Biochemist: The target is cutinase from Botryotinia fuckeliana.

Target sequence: APTGSIEARACSDVTVIFARGTTETGTLGTVVGPPFLAALKSALGSSSVTMNGVDYPADVPGFLQGGDPAGSQTMATMVTSTLSSCPDTKLVISGYSQGGQLVHNAAKLLPAETTAKISSAVIFGDPDNGDPVQGVSADRTDIICHAGDNICQGGSLILLAHLTYGMDTTAAAAFVKKAAGL

Starting minibinder: EVEDLFKQFYKIEEKVEKLLKESEGTDEPEEKMKQLRELIDELKELADKVAKEFKKYFKQGKLNEGDYAKYADLWALLMIYYMKIEIRIYELQ

Backbone model:
């Protein structure tokens, strides 16, 4: 790139594509996205990190039927686009609640050569807990489920235990760092 | 079909409202909390039925936009009543 470009828009060392939970605002939400980004910045130190949120409705019908289909495709497209633009980035796919359904769905939409390039998958409060993230080996996958979280047991009622995953973001950031070899 | 799930919800709603009234200012908070937690189990069971039925008809292509709203509304009502119960349990502690 020419000298004089804004360096802050260059590729980050770690890129997280994150899907928020049902009814959360913005693209990063509130419960997991922001504290996870903060924990990543702290854990990664001098390595740069960017978190890009999946723009999708995050509505109840999407959750009930297994994750918004258009949002799942958007996440898959963001993976491919990021790897094309930033081939050296350590790419992380991540989601909270319905966002975890998007992670599973997106992985199924991607070819094996693409999922082989994913540094790690990190899911908080996973409605699909028990299923692997397709093409991402177990040692690169962190599915985080609290005891008492009905969602992680295949239920559909959101109990209070489903709302506390902000407490796990420090450990999740450590997992991402390790999987990325940083 | 979803109408039958709403009928099941209204039966639970009646139980919850009755217990919320009976637990206000109770001399037996532990017993009332136990009863409230049992109603949470009923809400969980119905929520599972709602999700299962929605997913079934979604796969069969039998849902229209009005159906999406009905299932979403019912699920939201279940969440509202779960939160009412949790608030009362908090108050009784």
């Amino acid at each position: 790139a020419p000298t004089g470009s804004i360096e802050a828009r260059a590729c980050s060392d770690v890129t997280v594509i994150f899907a928020r939970g049902t009814t959360e605002t913005g693209t990063l939400g509130t419960v997991v996205g922001p504290p996870f980004l903060a924990a990543l910045k702290s854990a990664l130190g001098s390595s740069s990190v960017t978190m890009n949120g999946v723009d999708y409705p995050a509505d109840v019908p999407g959750f009930l039927q297994g994750g918004d289909p258009a949002g799942s495709q958007t996440m898959a497209t963001m993976v491919t686009s990021t790897l094309s633009s930033c081939p050296d980035t350590k790419l992380v796919i991540s989601g909270y609640s319905q966002g975890g359904q998007l992670v599973h769905n997106a992985a199924k939409l991607l070819p094996a050569e693409t999922t082989a390039k994913i540094s790690s998958a990190v899911i908080f409060g996973d409605p699909d807990n028990g299923d692997p993230v397709q093409g991402v080996s177990a040692d690169r996958t962190d599915i985080i489920c609290h005891a008492g979280d009905n969602i992680c047991q295949g239920g559909s009622l959101i109990l209070l235990a489903h709302l506390t995953y902000g407490m796990d973001t420090t450990a999740a950031a450590a997992f991402v760092k390790k999987a990325a070899g940083l | 079909e979803v109408e039958d799930l709403f009928k099941q919800f209204y039966k639970i709603e009646e139980k919850v409202e009755k217990l919320l009234k009976e637990s206000e200012g109770t001399d037996e908070p532990e017993e009332k909390m136990k009863q409230l937690r049992e109603l949470i189990d009923e809400l969980k069971e119905l929520a599972d039925k709602v999700a299962k039925e929605f997913k079934k008809y979604f796969k069969q292509g039998k849902l229209n936009e009005g159906d999406y709203a009905k299932y979403a509304d019912l699920w939201a009502l279940l969440m509202i009543y779960y939160m009412k119960i949790e608030i009362r349990i908090y108050e009784l502690q």

Structural biologist: All the structures and binding effects here are computed, not measured.

Biochemist: What does K55->N + W75->V do to the binder?

Structural biologist: Predicted affinity falls sharply, and the variant has no reliable placement. In the starting design, our reference, binder K55 on helix 2 touches target Q65. W75 on helix 3 nestles among target V60, F63, L64 and I158 and hydrogen-bonds to the S156 backbone. Valine is much smaller and cannot make that bond, a plausible cause, though the edits are not separated.

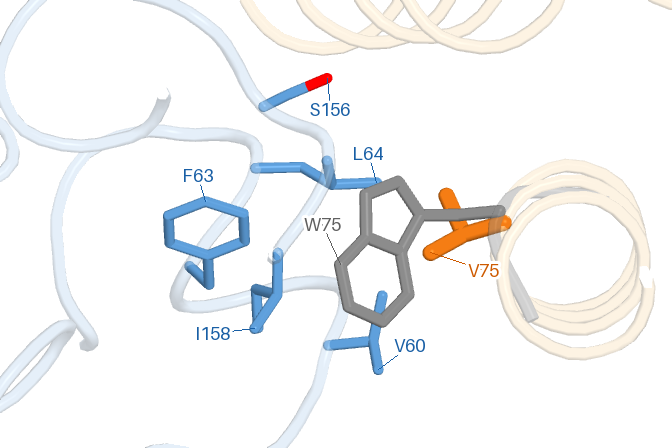
W75->V laid onto the reference pose near target V60, F63, L64 and I158, with the old side chain gray, the new one orange and target residues blue. Here and below, any dashes link polar atoms that lie close in one sampled model; the description keeps to bonds found in a majority of the models.

Biochemist: And D48->S alone?

Structural biologist: Computed binding goes down steeply. Binder D48, on helix 2, hydrogen-bonds to the backbone of target S156. With serine no convincing complex forms, perhaps because the shorter side chain cannot reach that loop.

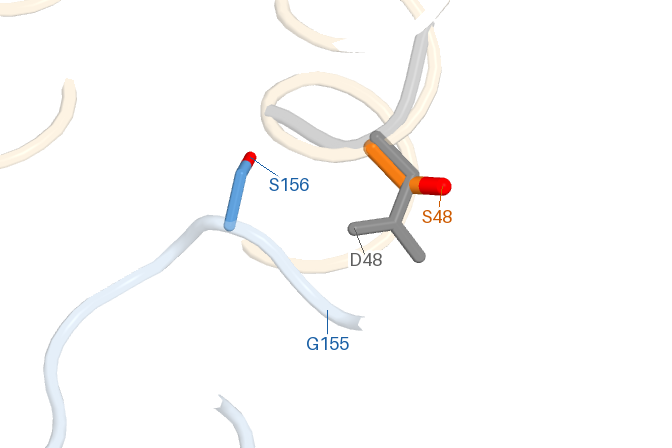
D48->S overlaid on the reference pose beside target G155 and S156.

Biochemist: How about K44->I + A51->L + F54->Y + F58->L?

Structural biologist: That brings a large fall in predicted affinity, with no dependable pose. Along binder helix 2, K44 rests on target L157, A51 grazes L64 and S156, F54 covers P61, L64 and Q65, and F58 meets Q65. Extra bulk at 51 or a hydroxyl at 54 might crowd this face, but no single edit can be blamed.

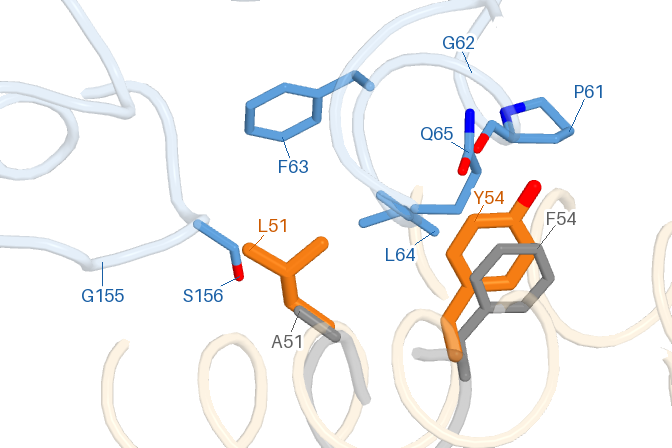
F54->Y + A51->L on the reference pose, near target P61, L64, Q65 and S156.

Biochemist: What happens with K44->R + F54->H + F58->M + A72->S?

Structural biologist: Computed binding goes far down, and the binder's position becomes uncertain. Besides altering the helix 2 residues facing target L157, P61, L64 and Q65, this step changes binder A72, which sits against target V60 and P61. Histidine and serine may be too polar for that greasy patch.

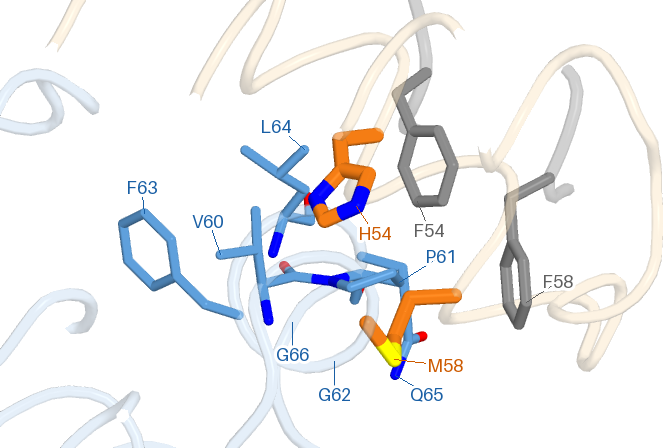
F54->H + F58->M superimposed on the reference pose by target P61, L64 and Q65.

Biochemist: And F58->H + W75->F + L78->T + M83->E?

Structural biologist: Predicted affinity falls. Binder H58 still meets target Q65, and T78 grazes L157 as leucine does. F75 keeps target V60, F63 and L64, but loses I158 and touches S156 without a hydrogen bond. Binder A47 also loses its backbone bond to S156, and E83 gives up methionine's contact with target L160. A looser hold on the target's loop seems a likely cause.

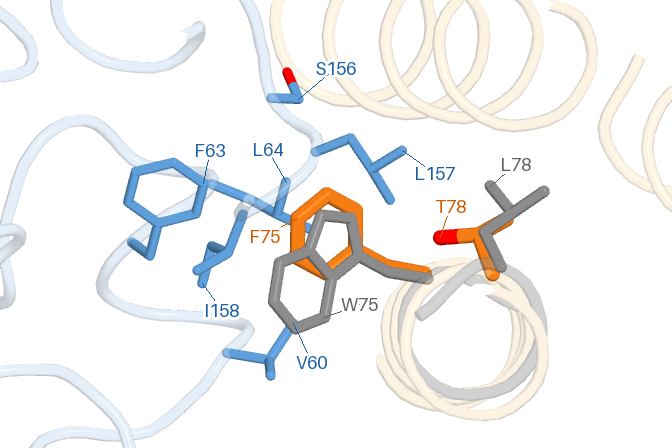
W75->F + L78->T with target V60, F63, L64, S156, L157 and I158.

Biochemist: What about K55->S + F58->Y + W75->I + Y82->L?

Structural biologist: Computed binding goes down heavily, leaving no trustworthy complex. In the reference, binder K55 and F58 meet target Q65, while Y82 lies on L157, L159 and L160 and hydrogen-bonds to the L160 backbone. Isoleucine at 75 stays hydrophobic but lacks tryptophan's broad ring and hydrogen-bond donor, which may be part of the cost.

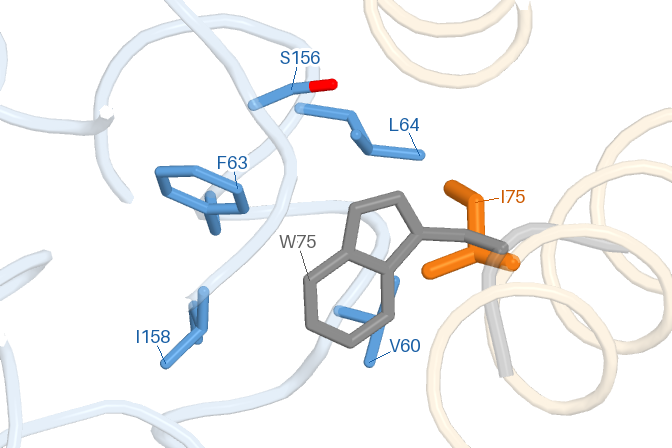
W75->I placed on the reference pose among target V60, F63, L64 and I158.

Biochemist: How does L43->M + E86->R fare?

Structural biologist: Predicted affinity falls a long way, and no pose is credible. Binder L43 only brushes target L157 in the reference, while E86 leans on L160. Arginine reverses the charge and adds length, but these contacts do not explain so large a loss.

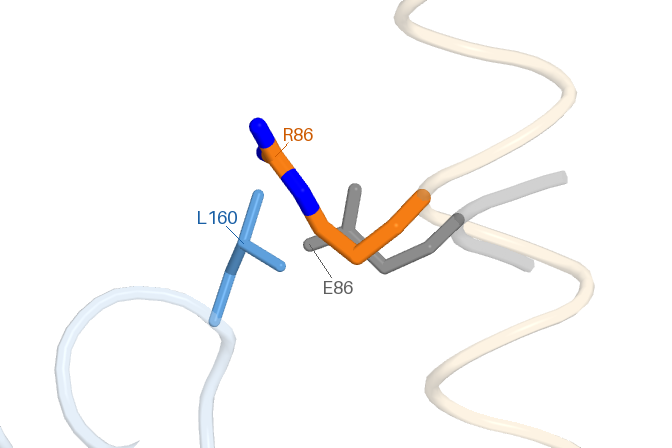
E86->R beside target L160.

Biochemist: And Y68->K alone?

Structural biologist: Predicted affinity rises sharply, and this variant becomes the reference. Binder Y68, on helix 3, presses against target P61, whereas lysine hardly reaches it. Less contact does not itself explain a gain, though the bulky ring may hinder the neighbouring residues from settling.

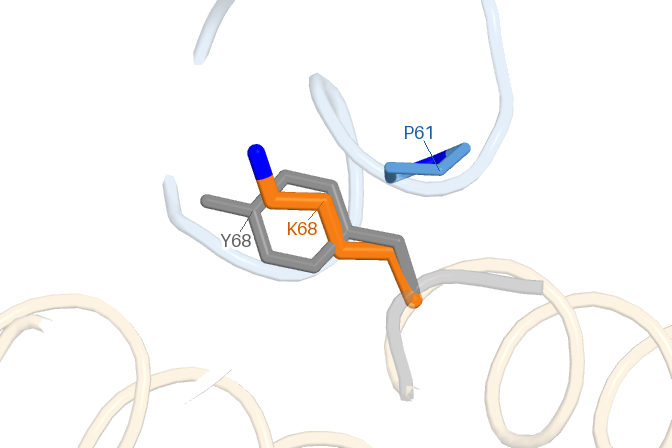
Y68->K beside target P61.

Biochemist: With K68 carried forward, what does E42->Q + D48->E + F58->N + M79->F do?

Structural biologist: Computed binding holds about level, so the reference stays. Binder position 42 has no lasting target contact either way. E48 loses the hydrogen bond to target S156, while N58 forms one to Q65. F79 keeps target I158 but leaves L157. Binder K55 also lets go of target Q65, and W75 of L64. Gains and losses may be cancelling.

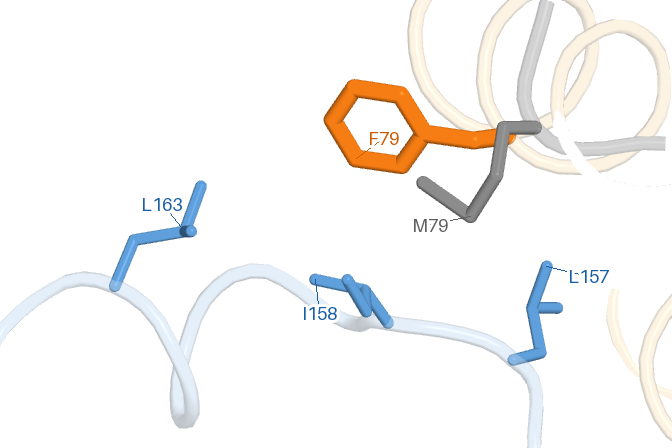
M79->F with target L157, I158 and L163.

Biochemist: What about A51->Y + F58->L + M83->L + E86->Y?

Structural biologist: There is a steep fall in predicted affinity, with no reliable docking. Binder A51 lies close to target L64 and S156, where tyrosine may not fit. The other edits alter residues touching target Q65 and L160, so crowding at 51 is only one candidate.

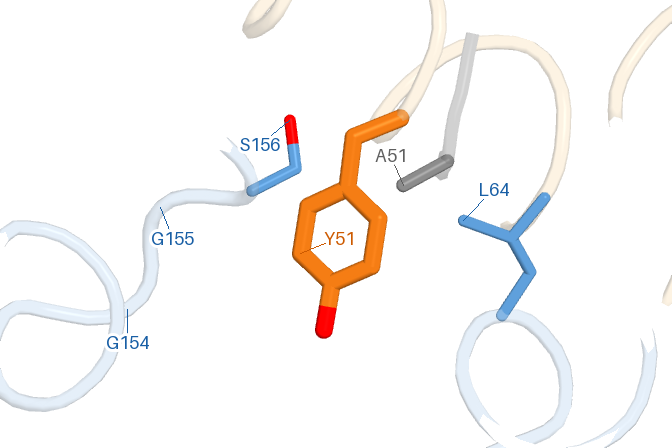
A51->Y near target L64, G154, G155 and S156.

Biochemist: And A72->R + E86->N?

Structural biologist: Computed binding goes far down, and the complex is no longer well defined. Binder A72 tucks its methyl against target V60 and P61, probably a poor place for a long, charged arginine. Shortening binder E86, which touches target L160, could also contribute.

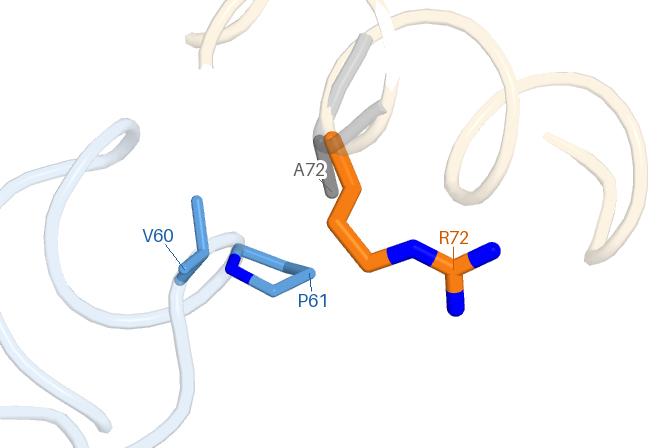
A72->R next to target V60 and P61.

Biochemist: What does D48->H do by itself?

Structural biologist: Predicted affinity falls. Binder H48 hydrogen-bonds to the backbone of target G154 instead of S156, and binder M83 loses target L160. Together with the serine result, this suggests that aspartate's reach and charge suit this loop, and that a bond to another spot is no substitute.

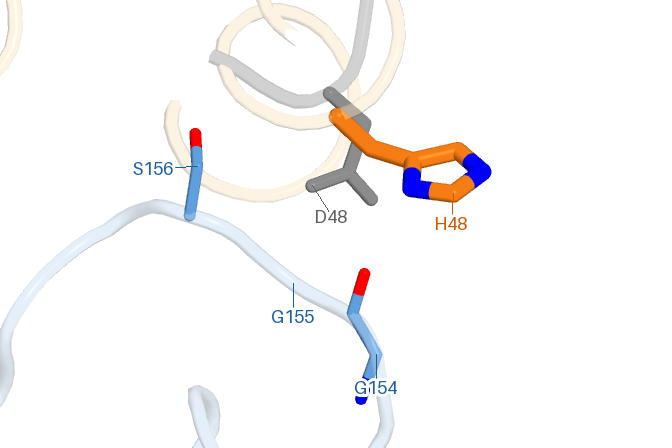
D48->H beside target G154, G155 and S156.

Biochemist: How about E1->N + M79->F?

Structural biologist: Computed binding goes up, and both edits enter the reference. Binder residue 1 makes no persistent target contact before or after. On helix 3, M79 touches target L157 and I158, whereas F79 rests on I158 alone. A rigid ring may fit that branched hydrophobe better, making F79 the likelier contributor, although it is not isolated.

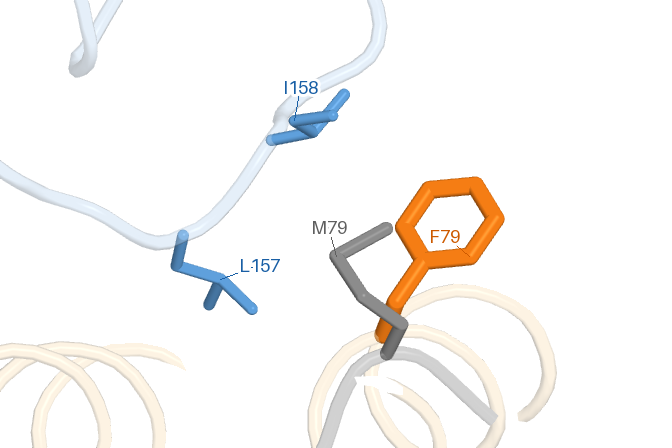
M79->F with target L157 and I158.

Biochemist: And F54->L alone?

Structural biologist: Predicted affinity falls sharply. Binder L54 still reaches target L64 and Q65 but loses P61, which binder K68 now touches. Hydrophobicity alone appears insufficient here: the phenyl ring probably supplies the breadth to span the proline and leucine together.

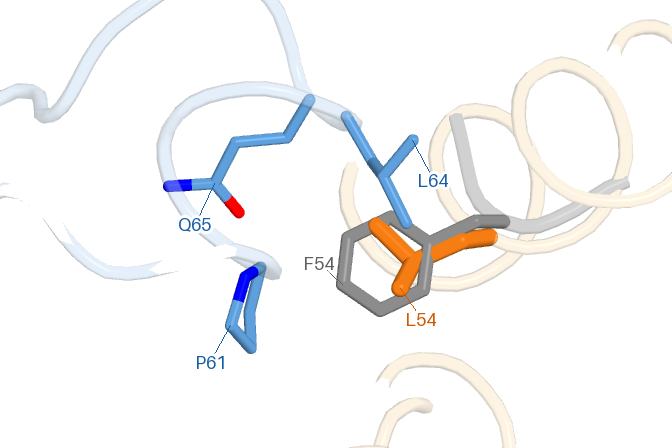
F54->L with target P61, L64 and Q65.

Biochemist: What comes of M33->E + A47->N + F58->E + W75->A?

Structural biologist: Computed binding goes down greatly, with no believable pose. Binder M33 has no stable target contact, but A47 sits against target L157 and bonds through its backbone to S156, and F58 meets Q65. Alanine at 75 removes the ring covering the target's hydrophobic patch, a strong suspect, though asparagine at 47 could also crowd the loop.

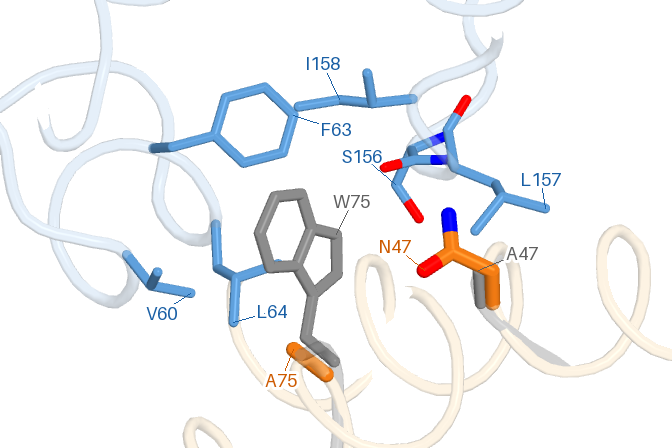
W75->A + A47->N on the reference pose, near target V60, F63, L64, S156 and L157.

Biochemist: And F54->R + K68->R + F79->M + Y82->F?

Structural biologist: Predicted affinity falls far below the reference, and the binder cannot be placed with confidence. Binder 54 trades its ring on target P61 and L64 for a charge, 79 reverts to methionine beside I158, and 82 loses the hydroxyl suited to bonding with the L160 backbone. Binder K68 only skims P61 beforehand. Given the leucine result, I suspect position 54 most.

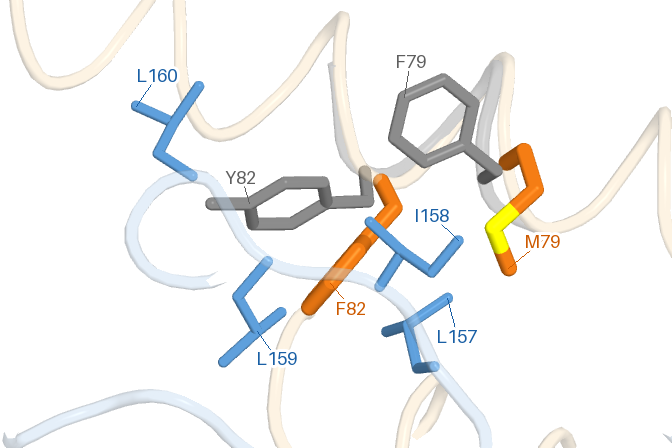
Y82->F + F79->M overlaid on the reference pose by target L157, I158, L159 and L160.

Biochemist: What does F58->N + A76->I + Y82->A + Y90->I do?

Structural biologist: Predicted affinity rises, making this the reference. Binder N58 hydrogen-bonds to target Q65, which binder F54 no longer touches. I76 reaches target V60, unlike alanine, and I90 just brushes L160. A82 keeps target L157 but gives up tyrosine's contacts with L159 and L160, including the hydrogen bond. Meanwhile binder I40, M83 and E86 all gain target L159. Removing the tyrosine may let that leucine settle closer, but the credit belongs to the edits as a group.

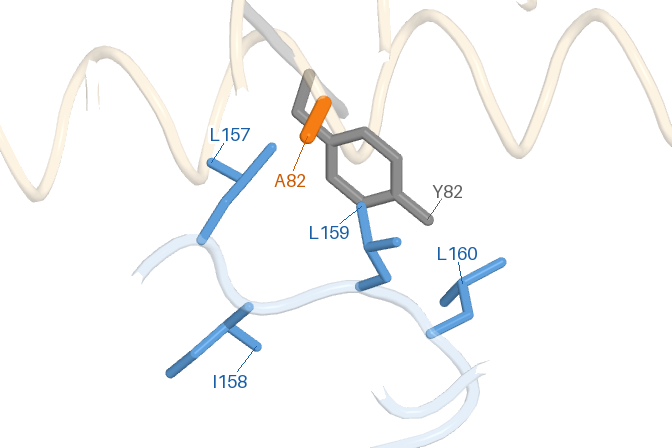
Y82->A with target L157, I158, L159 and L160.

Biochemist: Which design is best overall?

Structural biologist: That one, with computed binding far above the start. It carries E1->N + F58->N + Y68->K + A76->I + M79->F + Y82->A + Y90->I.

Final sequence: NVEDLFKQFYKIEEKVEKLLKESEGTDEPEEKMKQLRELIDELKELADKVAKEFKKYNKQGKLNEGDKAKYADLWILLFIYAMKIEIRIIELQ

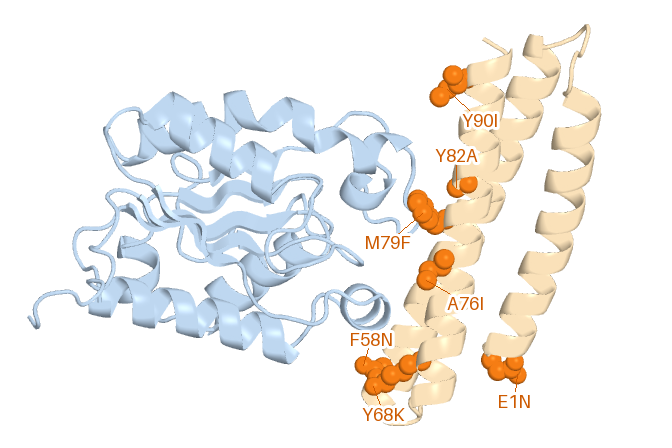
The whole final complex, with the target pale blue, the binder pale orange and side chains that differ from the start as orange spheres.

Biochemist: So what does this target want from a binder?

Structural biologist: The predictions favor hydrophobic cover for target V60, P61, F63 and L64 and for L157 through L160, with hydrogen bonds to the S156 backbone. On the binder, single edits support phenylalanine at 54, aspartate at 48, and lysine over tyrosine at 68. W75 appears central because it bridges both target regions, although it is only ever replaced alongside other edits.

With similar caution, the predictions favor small residues at binder 47, 51, 72 and 82, hydrophobes at 76, 79 and 83, asparagine at 58 facing target Q65, and glutamate kept at 86, where it ends up bonding to the target's L160 backbone. They argue against shrinking the rings at 54 and 75, swapping D48 for serine or histidine, and putting bulk or charge where the binder's alanines sit close to the target.